# Nanobody variants against the tRNA-binding domain of a phenylalanine–tRNA ligase

The target is the tRNA-binding domain of the *Mesoplasma florum* phenylalanine–tRNA ligase beta subunit.

Target sequence: SKLNTKLVIGHIEESDPIEGTKLKKTKTRIGENKYATILSTSRNIEEDKFAIVALPGAKLANGLELENREILGILSEGMFCGFNEIGLPNSVLTEDEQQDVYYIDSIYKNMDEMVGREIS

Starting nanobody, numbered sequentially rather than by an antibody scheme: QLQLVESGGGLVQAGGSLRLSCTASGFTQGMGWFRQGPGKEREFVASIDWGSGSTYYADSVKGRFTISRDNAKNTLYLQMNSLKSEDTAVYYCAATDSPYPRNLRNRESYLYWGKGTRVTVSS

Folding the sequences together gives this model.
Amino acid sequence: SKLNTKLVIGHIEESDPIEGTKLKKTKTRIGENKYATILSTSRNIEEDKFAIVALPGAKLANGLELENREILGILSEGMFCGFNEIGLPNSVLTEDEQQDVYYIDSIYKNMDEMVGREIS
Amino acid sequence: QLQLVESGGGLVQAGGSLRLSCTASGFTQGMGWFRQGPGKEREFVASIDWGSGSTYYADSVKGRFTISRDNAKNTLYLQMNSLKSEDTAVYYCAATDSPYPRNLRNRESYLYWGKGTRVTVSS
């Protein structure tokens, strides 16, 4: 897309806590045979969920410009978006909900085929 | 678990100065100071992005307070000058280890909190 923010549908396949932190290390599928390691402190990280993933270079609705970040020796290759990052109204959200990953509730029977598609 | 220990609070006359310290026991990506006055909600004071060093201030303290850090000691500072009675509060250190802190002015961005240090400004 001409106004592409580098947001894609991703599938969280694995999530493991990092000892001593609130970080979880995920293995997230972001395309056909394409995977990203994504670190996150979101409380609602859940395996087998479909999320909006901001990739390096993305400019998010809240003004954040995404870059790869190395955290504790681990390269994080993306960010799971919440309402603020995708520009949805959040005035009705609690403080905790503002931190939550926005999951795409599966209303399509072929969500695995949607992985890697750009969102704009 | 990441622990935050504040120090430096006390009683001070209006117009005076204090320096608060907060030592973190581990990795942080962003840190800040919040305060809670009697009968009030916890409010933002100042914060710093630990990686970039960018700083943010509430309007009510801009020009009087300075946030800074010592990376080697993993310590956050708040230099408070020209103190007013309105600055009386319990001051809380806050931190996040999020790779992409969303908004370091907002308390919901912080995952770890200290127990607080009391600052009382007398007239």
């Amino acid at each position: 897309s001409k106004l592409n923010t580098k947001l894609v549908i991703g599938h969280i396949e694995e999530s493991d806590p990092i000892e001593g932190t609130k970080l979880k290390k995920t293995k997230t599928r972001i395309g056909e045979n394409k995977y990203a390691t994504i670190l996150s402190t979101s409380r609602n990280i859940e395996e087998d969920k479909f999320a909006i993933v901001a990739l390096p270079g993305a400019k998010l609705a809240n003004g954040l410009e995404l870059e790869n970040r190395e955290i504790l020796g681990i390269l994080s290759e993306g960010m799971f978006c919440g309402f603020n990052e995708i520009g949805l109204p959040n005035s009705v959200l609690t403080e905790d909900e503002q931190q939550d990953v926005y999951y795409i509730d599966s209303i399509y029977k072929n969500m695995d085929e949607m992985v890697g598609r750009e969102i704009s | 678990q990441l622990q935050l220990v504040e120090s430096g609070g006390g009683l001070v006359q209006a117009g005076g100065s204090l320096r608060l310290s907060c030592t973190a026991s581990g990795f942080t990506q962003g840190m800040g100071w919040f305060r809670q006055g009697p009968g009030k909600e916890r409010e933002f004071v100042a914060s710093i992005d630990w990686g970039s060093g960018s700083t943010y201030y509430a309007d009510s303290v801009k020009g009087r307070f300075t946030i800074s850090r010592d990376n080697a000691k993993n310590t956050l500072y708040l230099q408070m000058n020209s103190l007013k009675s309105e600055d009386t509060a319990v001051y809380y250190c806050a931190a996040t280890d999020s790779p992409y802190p969303r908004n370091l002015r907002n308390r919901e961005s912080y995952l770890y909190w200290g127990k607080g240090t009391r600052v009382t400004v007398s007239s």

All structures and binding outcomes are computed predictions, untested by experiment.

## Y112E

With Y112E, predicted affinity falls steeply. Binder Y112 rests against target K22 and hydrogen-bonds to its backbone, whereas the glutamate candidate yields no reliable pose. A negative charge near the lysine apparently cannot substitute for the tyrosine, and the starting design remains the incumbent.

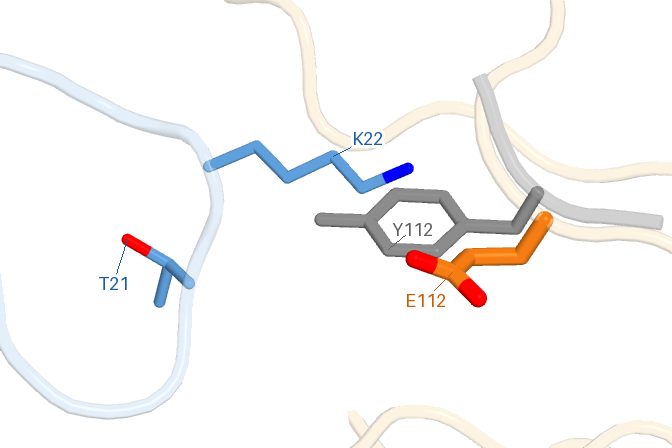
Y112E beside target T21 and K22, with the old side chain gray, the new one orange and target residues blue. In every panel, a dashed line is a polar contact in that particular model; some don't hold up in repeat predictions, and the text doesn't count them.

## E108R and S109A

E108R with S109A ranks higher and becomes the incumbent. Binder E108 sits near the like charge of target E95; R108 packs against that glutamate and forms a salt bridge with target D96. Binder position 109 only grazes target Q99 with either side chain. Elsewhere, binder Y100 reaches target L64 and binder R102 gains hydrogen bonds with target Q99, while binder F27 leaves target L72. Charge reversal is the likely benefit, although the replacements are not tested separately.

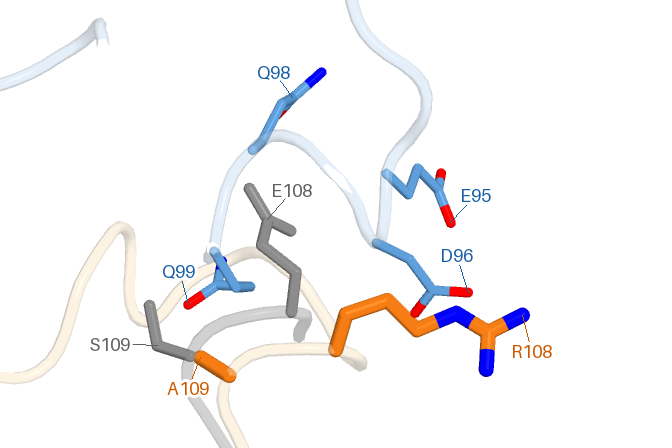
E108R and S109A with target E95, D96, Q98 and Q99.

## R102Y and Y112A

The candidate carrying R102Y and Y112A scores far below the incumbent. Binder R102 forms a salt bridge with target E85 and hydrogen-bonds to the backbones of target F80 and Q99, while binder Y112 holds target K22. With both replaced, no dependable pose emerges, and either loss could be responsible.

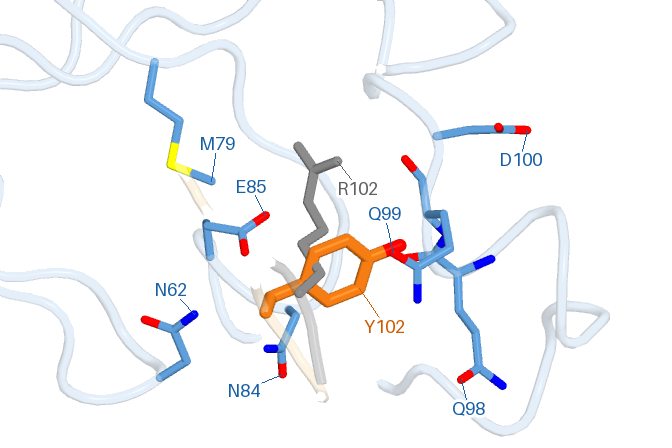
R102Y laid onto the earlier design's pose, near target M79, E85 and Q99.

## R102L

R102L leaves predicted affinity about level and is not retained. The nanobody adopts a different pose, in which its L102 lies against target L64 and L66 and makes a backbone hydrogen bond to target R69. This hydrophobic packing may offset the lost polar contacts.

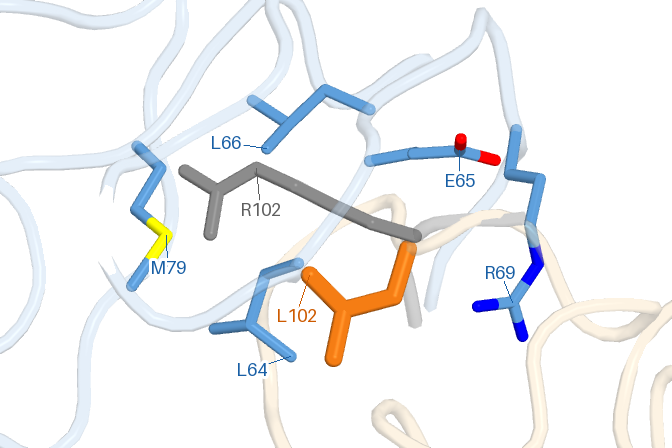
R102L near target L64, L66 and R69, with the old binder laid onto the new pose.

## D97L

Predicted affinity rises with D97L, which is carried forward. Binder D97 hydrogen-bonds to the backbone of target K22, whereas leucine only brushes target L23, T41, I71 and L72. Binder Q29 and P99 gain contact with target I71 and S76, respectively, while binder S98 loses a hydrogen bond to target T41 and binder P99 leaves target L23. These largely nonpolar surroundings plausibly suit leucine better than a carboxylate.

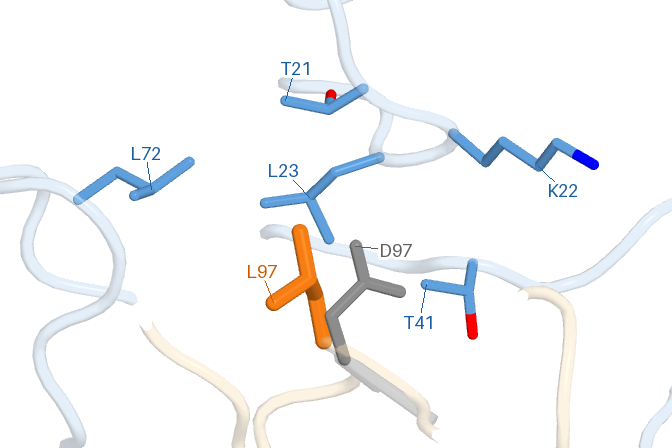
D97L among target K22, L23, T41 and L72.

## G51F

G51F ranks about even with the incumbent, which stays. Binder G51 has no stable contact with the target, and phenylalanine reaches target E67 and R69. The added packing brings no evident advantage.

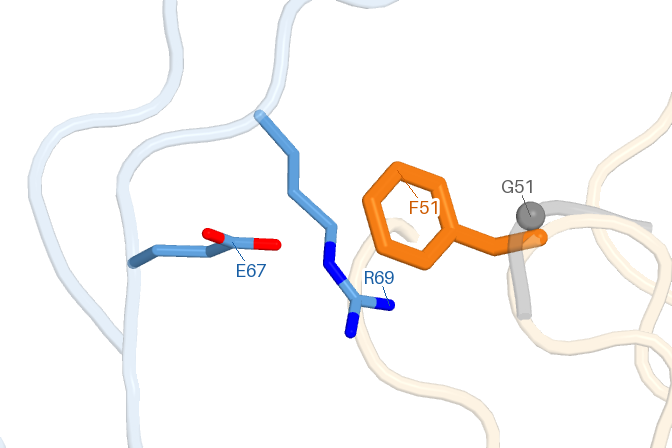
G51F beside target E67 and R69.

## Q29T

The Q29T candidate scores roughly the same, so the incumbent stands. Binder Q29 packs against target I71, which the shorter threonine scarcely reaches, and binder N103 loses its hydrogen bond to target Q98. Neither contact seems decisive here.

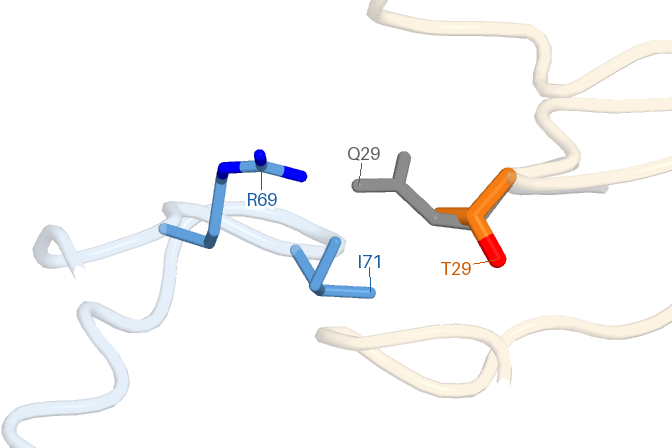
Q29T beside target R69 and I71.

## L111Q

With L111Q, the nanobody is predicted to bind better and becomes the incumbent. Glutamine preserves the leucine's packing against target K22 and T41 and adds a hydrogen bond to that threonine. Giving its hydroxyl a polar partner probably accounts for the gain.

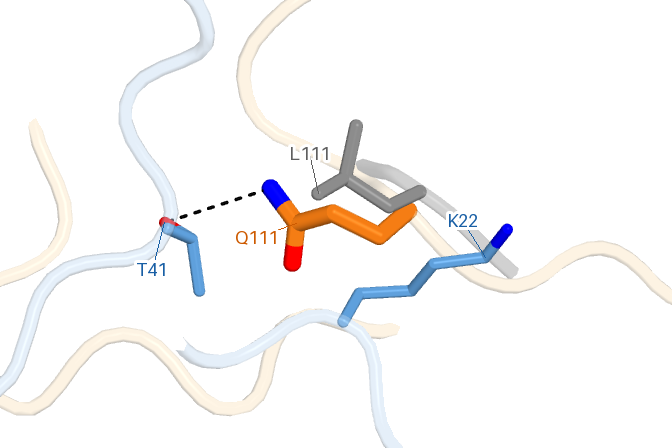
L111Q with target K22 and T41.

## Y100M and R102Y

Combining Y100M and R102Y makes predicted affinity fall sharply. In the incumbent, binder Y100 lies against target L66, R69 and M79 and hydrogen-bonds to the backbone of target E67. The candidate lacks both this ring and the arginine that pairs with target E85, and it cannot be placed reliably. The two effects are not separable.

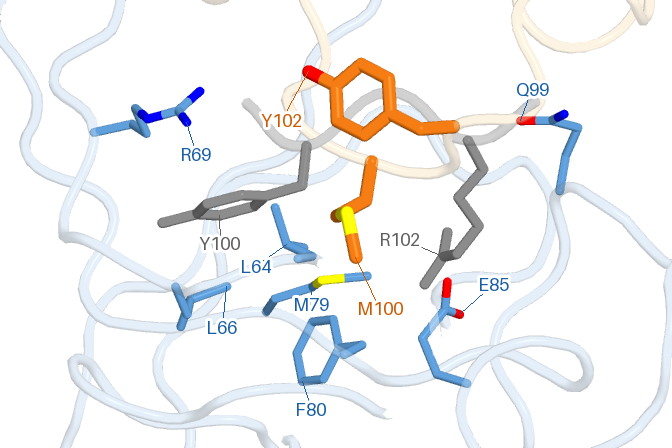
Y100M and R102Y laid onto the earlier design's pose, near target L66, R69, M79 and E85.

## P99Y and R108Y

P99Y with R108Y ranks far lower. Binder P99 nestles among target L39, R69, I71 and S76, and binder R108 pairs with target D96. The candidate has no trustworthy pose, perhaps because of crowding at the proline site, the lost charge, or both.

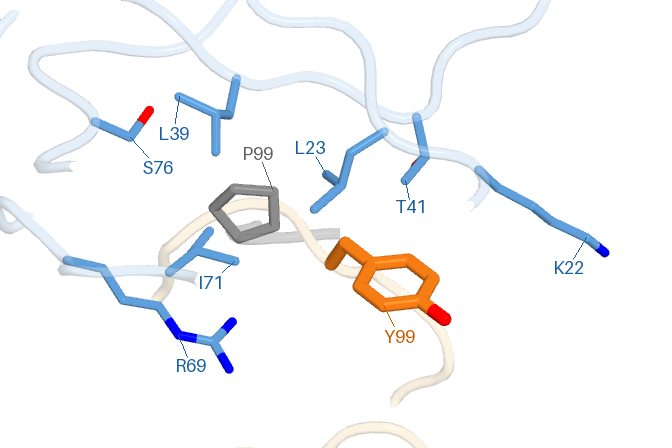
P99Y among target L39, R69, I71 and S76.

## F27W and R102L

The candidate with F27W and R102L is predicted to bind much worse. Binder F27 has no steady contact in the incumbent, whereas tryptophan meets target L72. The pose changes, with binder L102 trading the arginine's polar network for packing against target L64 and a backbone hydrogen bond to target R69. R102L alone is neutral in an earlier incumbent, so the drop could reflect F27W, the intervening replacements or their interplay with the leucine.

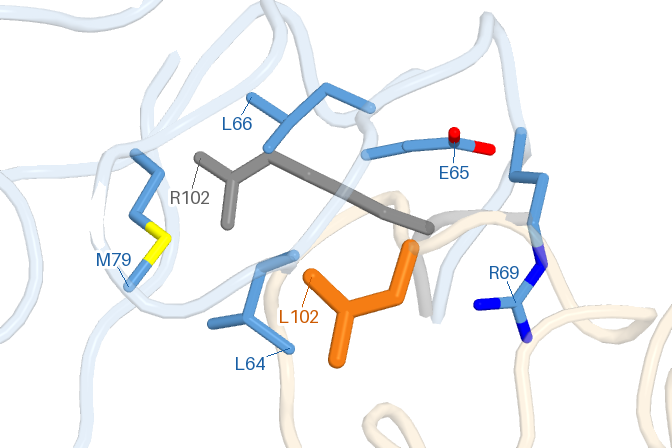
R102L near target L64, L66 and R69, with the old binder superposed on the new pose.

## R102F

R102F scores below the incumbent. Phenylalanine keeps the packing and the binder-backbone hydrogen bond with target Q99, but cannot reproduce arginine's salt bridge to target E85 or its hydrogen bonds to the target backbone. Binder P99 and R107 also lose packing against target R69 and E95, respectively. Bulk alone seems insufficient at this site.

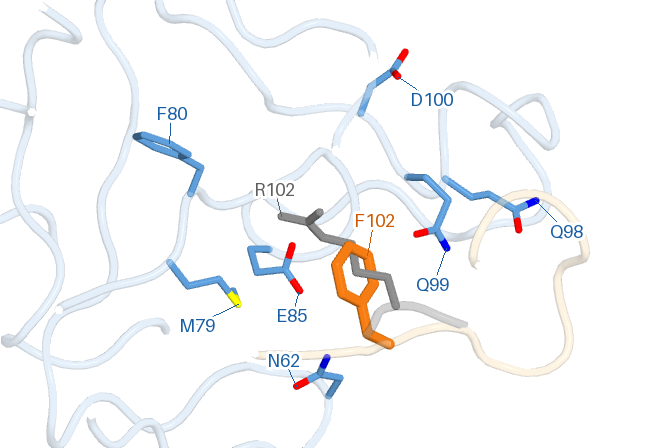
R102F with target F80, E85 and Q99.

## A109Y

Predicted affinity falls markedly with A109Y. Tyrosine packs against target Q99, which alanine only skims, but binder R102 loses its hydrogen bonds with that glutamine and binder R107 loses its packing against target E95. The large ring appears to displace more valuable neighboring interactions.

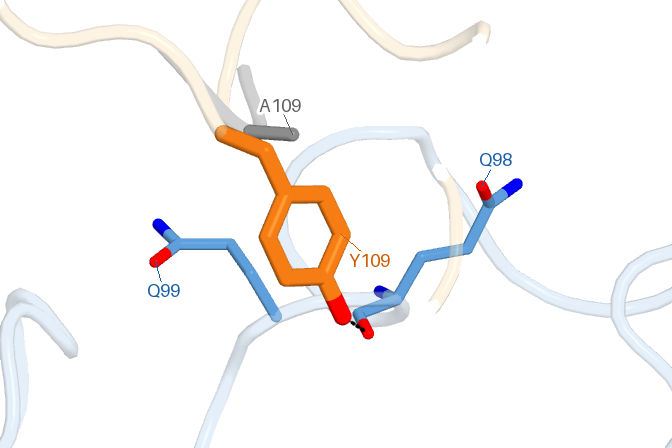
A109Y beside target Q98 and Q99.

## P99T

P99T ranks far lower than the incumbent. Threonine still touches target R69 but loses the backbone hydrogen bond to it, along with proline's packing against target L39, I71 and S76. Binder Q1 also leaves target G20, and binder Y100 loses its hydrogen bond to target E67. New contacts from binder Q29, S98 and Y100 do not compensate, suggesting that the compact, rigid proline helps seat the loop.

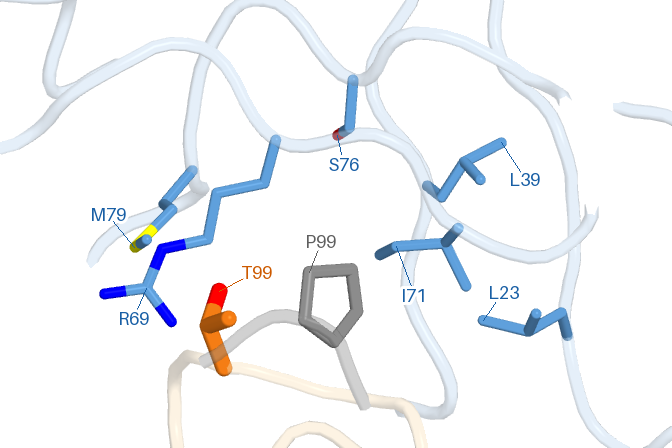
P99T among target L39, R69, I71 and S76.

## Q29T and Y100W

Q29T with Y100W scores above the incumbent and succeeds it. Tryptophan gives up tyrosine's hydrogen bond but spreads across target L64 and E67 as well as L66, R69 and M79. Binder T29 only grazes target I71, which binder F27 now contacts; binder R102 gains packing against target M79, while binder P99 loses packing against target R69. Since Q29T alone is neutral in an earlier incumbent, the broader ring is the likelier source of the gain.

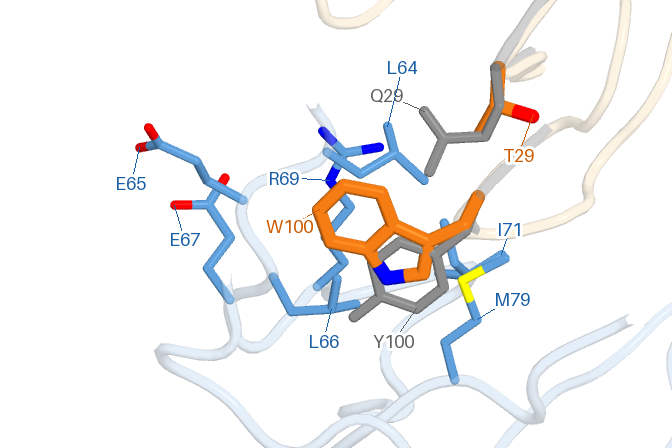
Q29T and Y100W with target L64, L66, E67, R69, I71 and M79.

## The resulting design and the target's preferences

The last candidate is the best overall and is predicted to bind far better than the start, with a confidently modelled interface. It carries Q29T, D97L, Y100W, E108R, S109A and L111Q.

Final sequence: QLQLVESGGGLVQAGGSLRLSCTASGFTTGMGWFRQGPGKEREFVASIDWGSGSTYYADSVKGRFTISRDNAKNTLYLQMNSLKSEDTAVYYCAATLSPWPRNLRNRRAYQYWGKGTRVTVSS

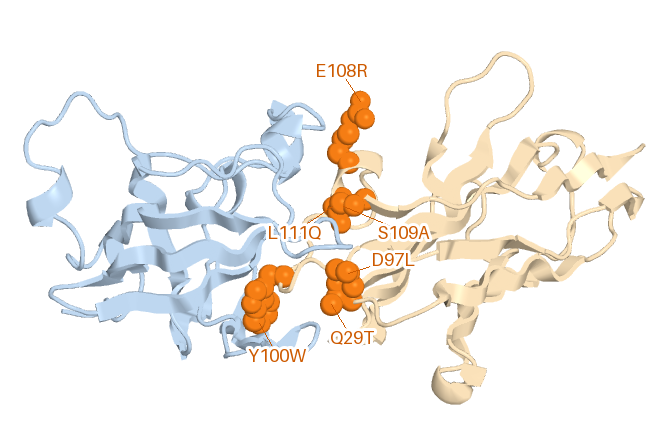
The final complex, with the target pale blue, the binder pale orange and side chains that differ from the start as orange spheres.

The predictions favor an interface carried mainly by binder positions 97–112. Its nonpolar part prefers leucine at 97 near target L23, proline at 99 against target L39 and I71, and a broad aromatic at 100 over target L64, L66 and M79. Binder arginines at 102, 107 and 108 complement target E85, E95 and D96, respectively. Beside target K22 and T41, the favored binder residues are glutamine at 111 and tyrosine at 112, both able to combine packing with hydrogen bonding.

On the binder, the predictions argue against acidic residues at 97, 112 and probably 108, against replacing P99, and against aromatic rings at 102 or 109. Extra packing offers no evident benefit at 51, and appears costly where it disrupts the polar contacts around target Q99.